Q: The target is a PqqD family protein from Brevundimonas, with this sequence: MGHQRFQDEDQIVAARGLLTTRVDGEVMAMSIDRGACYGLDPIGSRIWELLETPITVGDLVARLTREYEVDAAVCRTDVCALLSSMESEGMILRV

The starting design is a 92-residue minibinder: SNDRYKIRKLMKFQVKDPEEFKEALKESGPGVDWDDPEQVEEHALKILNIVDKAFIKFREHGLEITEKIDLELIRIGEEEEAEKLVEEIINQ

Here is the predicted structure of the unmutated complex.
């Protein structure tokens, strides 16, 4: 188990300064300083879109479960894993 | 299909030496004023589109992009020539 990195009340937003583009419905981003490119699949790209304005983890999960046929607990697990990766790369901020 | 909901992990392509990444970007953007953030952004987004299209094509063929291929695509910096490289690799 480990401590949960994200709580439902945590409010998060996409960080500024990443160069992003969308090709065929998928978001790609570049950090010149890190020498890195990042790619998101279609659902990850939807999550990125929702993160363009501040949103809580709980609200993010709720919106995805309305848009997709998925169990909320499964969705939360997947969303938090992606958010952890994004946070490690400096792609999102806590507000 | 029953695959409507699927979140994959963040895909990341990072070079070991960020200066090599920056040099590759400059090589493909000889007319870019690197002190002008707007011109740098425009060029970087062009390159990102090229890399993304290559990534999608490689994924469709069950192939992975390596650091070497990623840097070569960045150095080319032109869609038509990059597509030729991708086709050559896919057809090996």
């Amino acid at each position: 188990m480990g401590h949960q990195r994200f709580q439902d009340e945590d409010q998060i937003v996409a960080a500024r300064g990443l160069l992003t583009t969308r090709v065929d419905g998928e978001v790609m981003a570049m950090s010149i300083d890190r020498g890195a490119c990042y790619g998101l699949d279609p659902i990850g790209s939807r999550i990125w879109e929702l993160l363009e304005t501040p949103i809580t983890v709980g609200d993010l999960v709720a919106r995805l479960t309305r848009e997709y046929e998925v169990d909320a607990a499964v969705c939360r697990t997947d969303v938090c894993a992606l958010l952890s990766s994004m946070e490690s790369e400096g792609m999102i901020l806590r507000v | 299909s029953n695959d409507r909901y699927k979140i994959r992990k963040l895909m990341k392509f990072q070079v070991k030496d960020p200066e090599e990444f920056k040099e590759a970007l400059k090589e493909s953007g000889p007319g870019v004023d690197w002190d002008d953030p707007e011109q740098v952004e425009e060029h970087a987004l062009k390159i990102l589109n090229i890399v993304d299209k290559a990534f999608i094509k490689f994924r469709e063929h069950g192939l992975e992009i390596t650091e070497k291929i990623d840097l070569e695509l960045i150095r080319i910096g032109e869609e038509e020539e990059a597509e030729k490289l991708v086709e050559e690799i896919i057809n090996q």

How does it sit on the target?

A: Every structure and outcome here is an in silico prediction, based on a model's assessment of the interface rather than on measurement. The binder's strand, M11 to V15, pairs backbone to backbone with target G39, C37 and G35. In the preceding loop, binder Y5 and I7 lie against the target's helices around I43 and D78, while L10 meets target Y38 and L40. Binder helix 1 covers target M30 and I32, and helix 2 crosses the target's strands around T21 and M28. This design is the initial template, and any variant that outranks the template takes its place.

Q: What does N49->R do in binder helix 2?

A: Predicted affinity holds level, so the template stays. Both asparagine and arginine only graze target T21 and V23, and the added charge finds no steady partner.

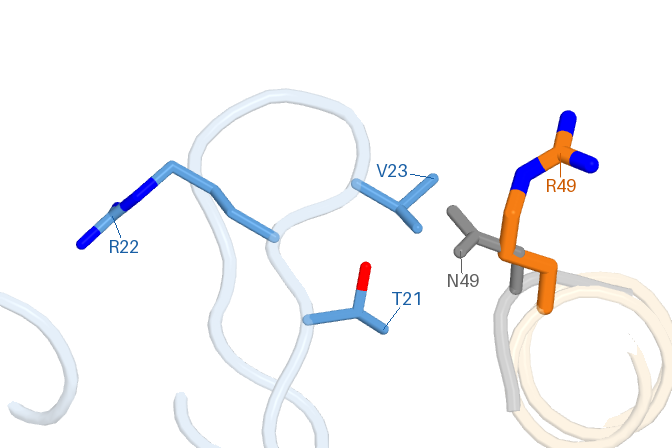
N49->R beside target T21, R22 and V23, with the old side chain gray, the new one orange and target residues blue. Only one of the repeated predictions is pictured each time, with dashes for its possible hydrogen bonds; the discussion ignores those that don't recur across predictions.

Q: And R4->V in the loop, with E41->P in helix 2?

A: The pair ranks about the same and is not kept. Binder position 4 stays peripheral, with valine brushing target Y68 as well as I43. Proline rests against target L19 as glutamate does, suggesting that this contact needs no charge.

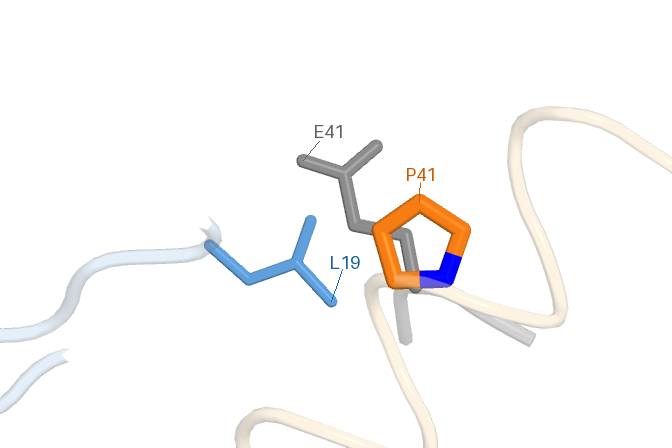
E41->P with target L19.

Q: How does L48->M fare in helix 2?

A: The ranking hardly moves, and leucine stays. Both side chains nestle against target T20, T21, M28, A29 and M30, with methionine reaching L19 and giving up C37. This largely nonpolar patch seems to accept either hydrophobic shape.

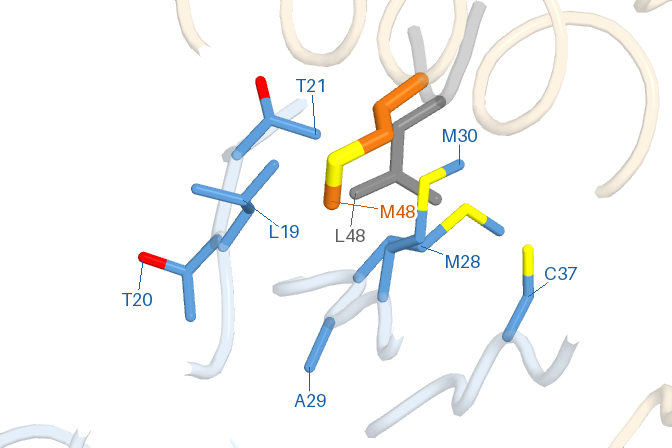
L48->M among target L19, T20, T21, M28, A29, M30 and C37.

Q: What about E41->M with K53->F, in the same helix?

A: They match the template in silico, and neither carries forward. Methionine keeps the contact with target L19, whereas phenylalanine loses the lysine's contact with target V23. Binder Q14 also trades its packing against target A36 for a hydrogen bond to the G35 backbone. The added hydrophobic surface finds nothing new to cover.

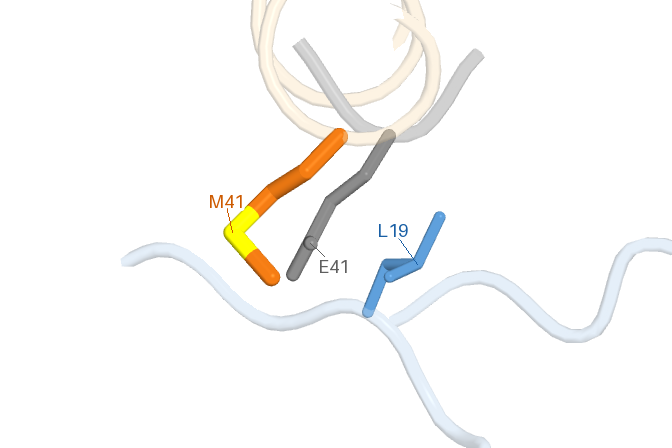
E41->M with target L19.

Q: What happens with F21->V in helix 1?

A: Predicted affinity is essentially unchanged, and the template keeps F21. The ring spans target M30, I32, G35 and C37, while the shorter valine reaches only G35. The contacts don't explain why that loss costs so little.

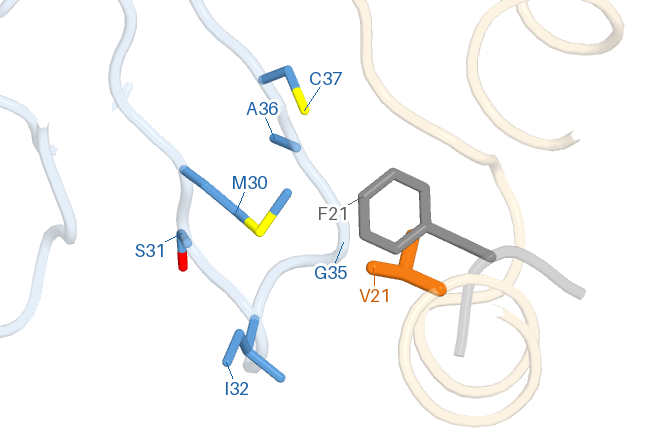
F21->V facing target M30, I32, G35 and C37.

Q: And L25->V, one turn along?

A: This variant ranks lower and is dropped. Leucine lies against target M30 and I32, but valine merely skims I32. Elsewhere, binder P18 loses target R34, and binder K22 picks up target D33. Valine may be too short for this hydrophobic spot, and its branching near the backbone is less suited to a helix.

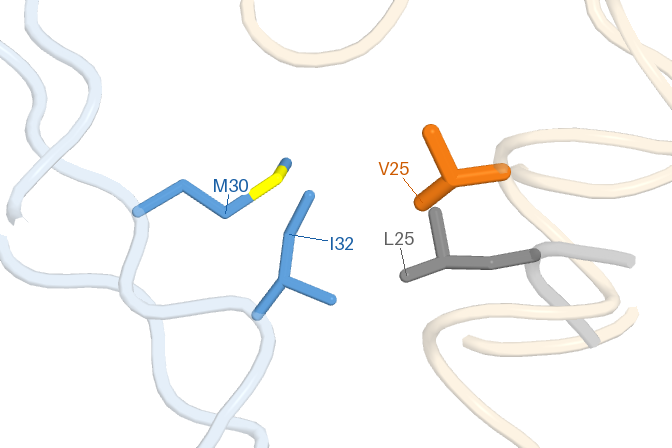
L25->V beside target M30 and I32.

Q: What comes of P18->T together with L25->Y, both in helix 1?

A: Predicted affinity falls, so the template stands. Threonine preserves the proline's contact with target R34, while tyrosine keeps target I32 but loses M30. Both replacements at binder position 25 thus give up M30, which hints that leucine's shape matters, though this round cannot separate the two edits.

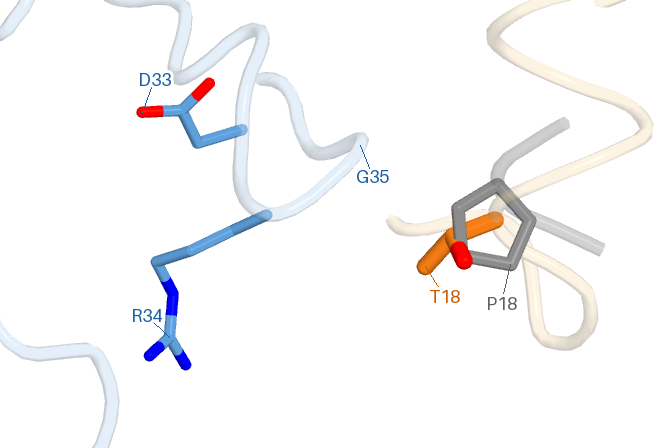
P18->T near target D33, R34 and G35.

Q: How about D70->L in helix 3?

A: Predicted affinity rises sharply, and this becomes the template. Aspartate has no lasting contact with the target, leucine only brushes target C37, and binder F21 gains target A36. Those contacts alone hardly explain so large a change. One possibility is that a charge is costly beside the nonpolar interface, and that a hydrophobic residue helps the binder's own core settle.

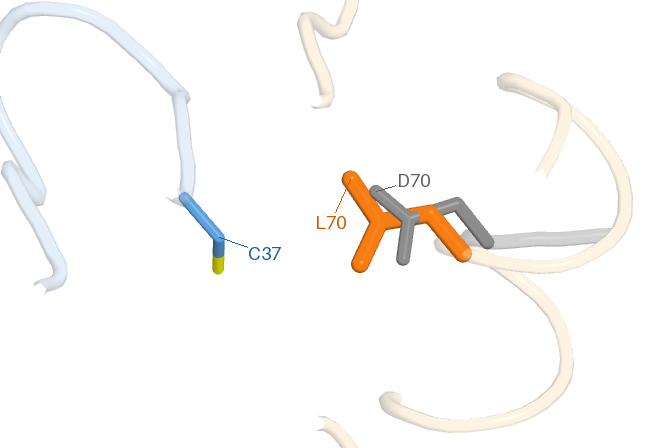
D70->L with target C37.

Q: What do M11->Q in the strand and D52->G in helix 2 do?

A: Together they outperform the template in silico, and both carry forward. Glutamine keeps the backbone hydrogen bond and packing with target G39. Aspartate lies against target T21, V23 and M28 and hydrogen-bonds to the V23 backbone, whereas glycine only grazes V23 and M28.

The surroundings rearrange too. Binder I47 gains target M30 and binder I56 gains target M28, while binder F13 and V51 leave M28 and binder N49 loses a hydrogen bond to target T21. Removing the charged side chain may let helix 2 sit more comfortably on these methionines.

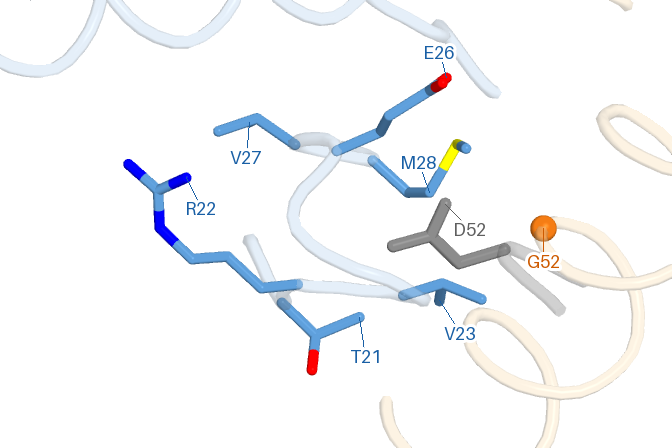
D52->G near target T21, V23, E26 and M28.

Q: What about Q11->M combined with F55->L in helix 2?

A: The rank is much the same, and the template is retained. Binder position 11 still pairs with target G39. Leucine makes only glancing contact with target M28, where phenylalanine sits firmly, yet the pair shows no clear penalty.

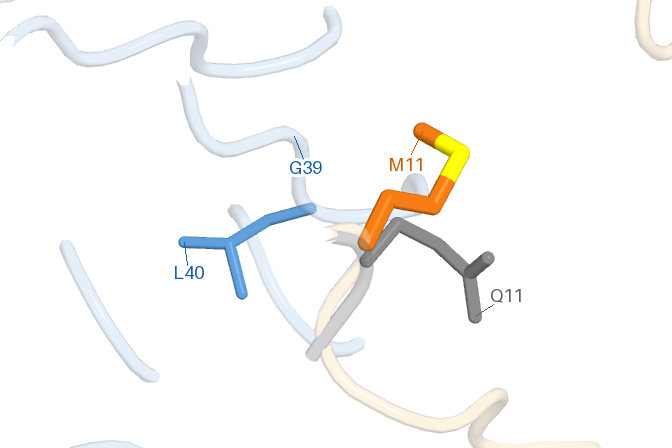
Q11->M beside target G39 and L40.

Q: And Q11->M alone?

A: Predicted affinity stays put, so Q11 remains. Either residue supplies the hydrogen bond to target G39, since it comes from the backbone. Because undoing this replacement costs nothing evident, the earlier gain from the pair can be assigned to D52->G.

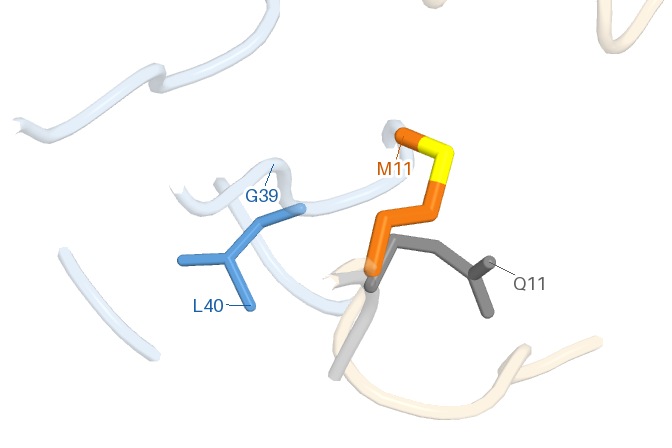
Q11->M on its own, with target G39 and L40.

Q: How does F13->A do in the strand?

A: It ranks higher and becomes the template. In the preceding template the ring has no steady packing against the target, and alanine preserves the backbone hydrogen bond to target C37. Binder F55 now reaches target Y38, while binder L45 loses target L19. Trimming the ring plausibly makes room for its neighbours to fit.

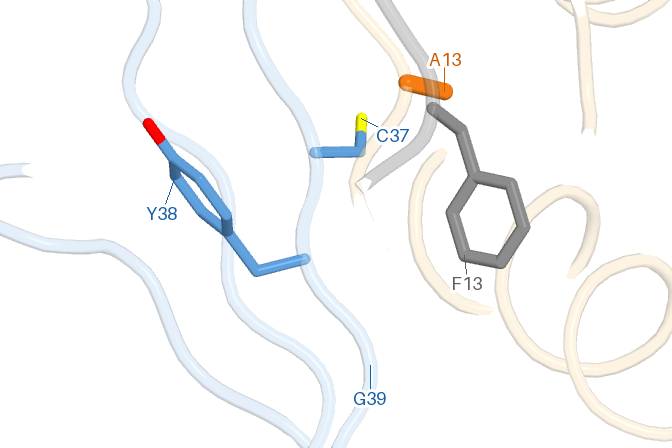
F13->A alongside target C37, Y38 and G39.

Q: What follows from K22->G in helix 1?

A: There is no real change in silico, and lysine stays. Glycine gives up the lysine's contact with target I32, so that contact appears dispensable.

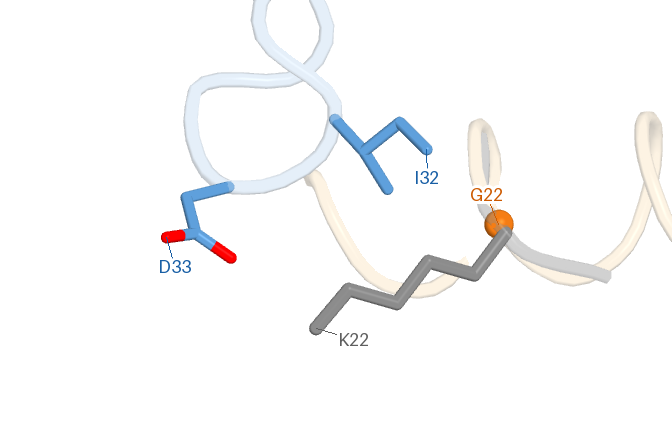
K22->G near target I32 and D33.

Q: And A13->L in the strand?

A: Leucine underperforms in silico, leaving alanine in place. The backbone bond to target C37 survives, but binder L48 loses its contact with C37, and binder K12 comes close to the similarly positive target R34. With both phenylalanine and leucine ranking below alanine, bulk here probably disturbs the surrounding fit.

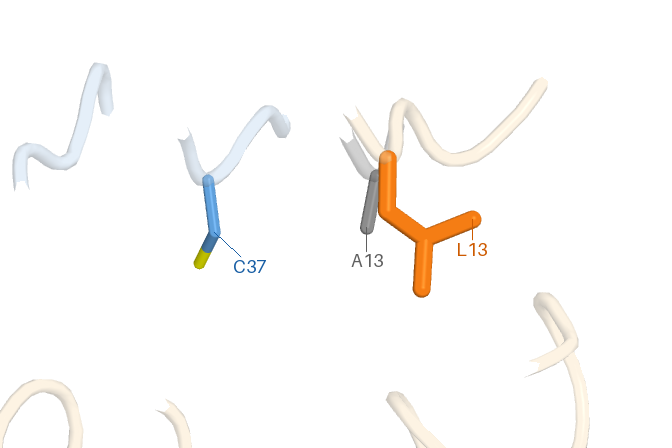
A13->L with target C37.

Q: What about I7->F in the loop, with L70->V in helix 3?

A: The variant ranks level with the template and is not adopted. Phenylalanine keeps target I43, D78 and L82 but misses V79. Valine loses the leucine's faint contact with target G35 and C37. Binder Y5 also loses target C75, and binder F21 gains target A36. Although the edits come paired, this fits the idea that being nonpolar matters more at position 70 than touching the target.

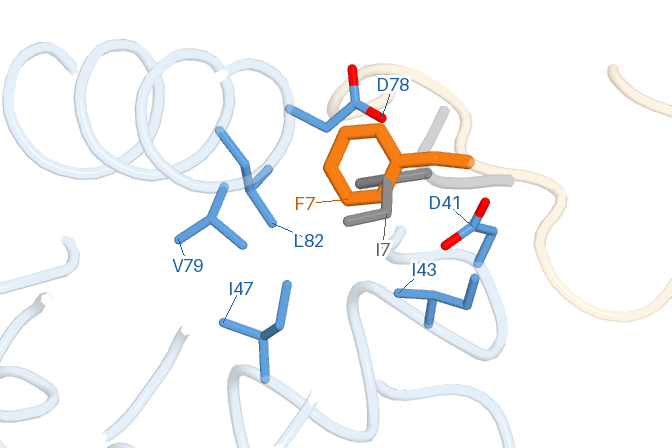
I7->F among target I43, D78, V79 and L82.

Q: How do A44->L and V51->I fare in helix 2?

A: Predicted affinity neither rises nor falls appreciably, so the template holds. Leucine presses against target L19, M30 and I32, which alanine scarcely reaches, and isoleucine meets target C37 as valine does. Binder P18, L25 and L45 gain target D33, M30 and L19 respectively, but binder L25 loses I32 and binder I47 loses M30. The extra bulk may mostly redistribute packing over a patch already covered.

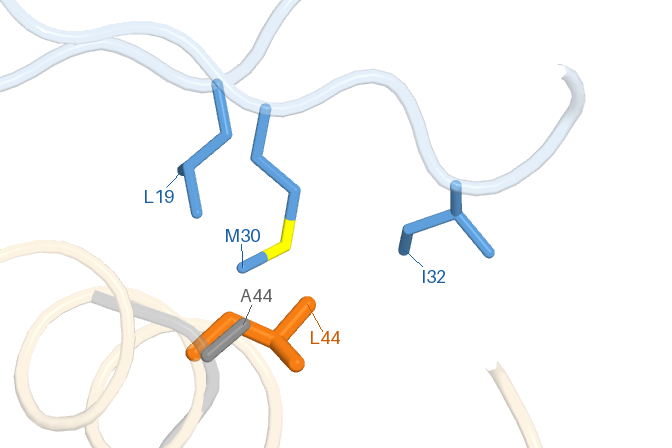
A44->L facing target L19, M30 and I32.

Q: And N2->I, near the binder's N-terminus?

A: It ranks about the same and is left out. Neither residue at this loop position makes lasting contact with the target.

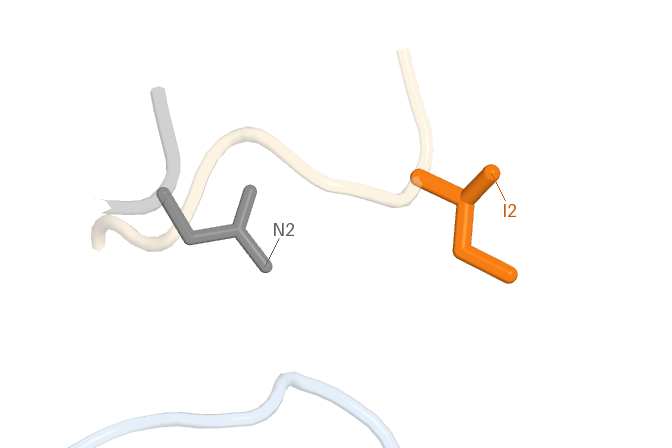
N2->I, with the old binder laid onto the new pose and no target residue close enough to draw.

Q: Which design ranks highest overall?

A: The one carrying M11->Q, F13->A, D52->G and D70->L. It ranks far above the start, and its interface is predicted with confidence. Its sequence is: SNDRYKIRKLQKAQVKDPEEFKEALKESGPGVDWDDPEQVEEHALKILNIVGKAFIKFREHGLEITEKILLELIRIGEEEEAEKLVEEIINQ

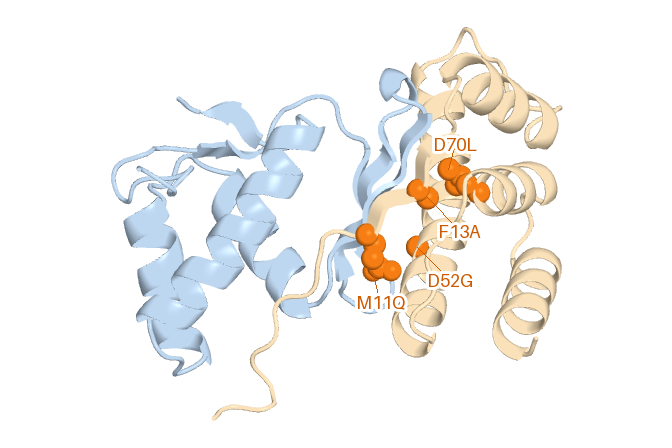
The whole final complex, with the target pale blue, the binder pale orange and side chains that differ from the start as orange spheres.

Q: So what does this target want from a binder?

A: The predictions favor a strand, at binder positions 11 to 15, paired with target G35, C37 and G39 and flanked by hydrophobic side chains. On one side, binder Y5, I7 and L10 cover the target's helices and Y38. On the other, binder F21, L25, I47, L48, F55 and I56 cover the patch around target M28, M30, I32 and C37. Salt bridges link binder R8, K12 and R59 to target D41, E89 and E26, though no round tests them.

The clearest modelled preferences are for a nonpolar residue at binder position 70, glycine over aspartate at 52, and a small side chain at 13. Leucine looks safest at 25, while 11, 21, 22, 48 and 49 tolerate the replacements tried. The predictions argue against aspartate at 52 or 70, bulk at 13 and shortening L25, and they show no reward for simply adding hydrophobic residues around the rim.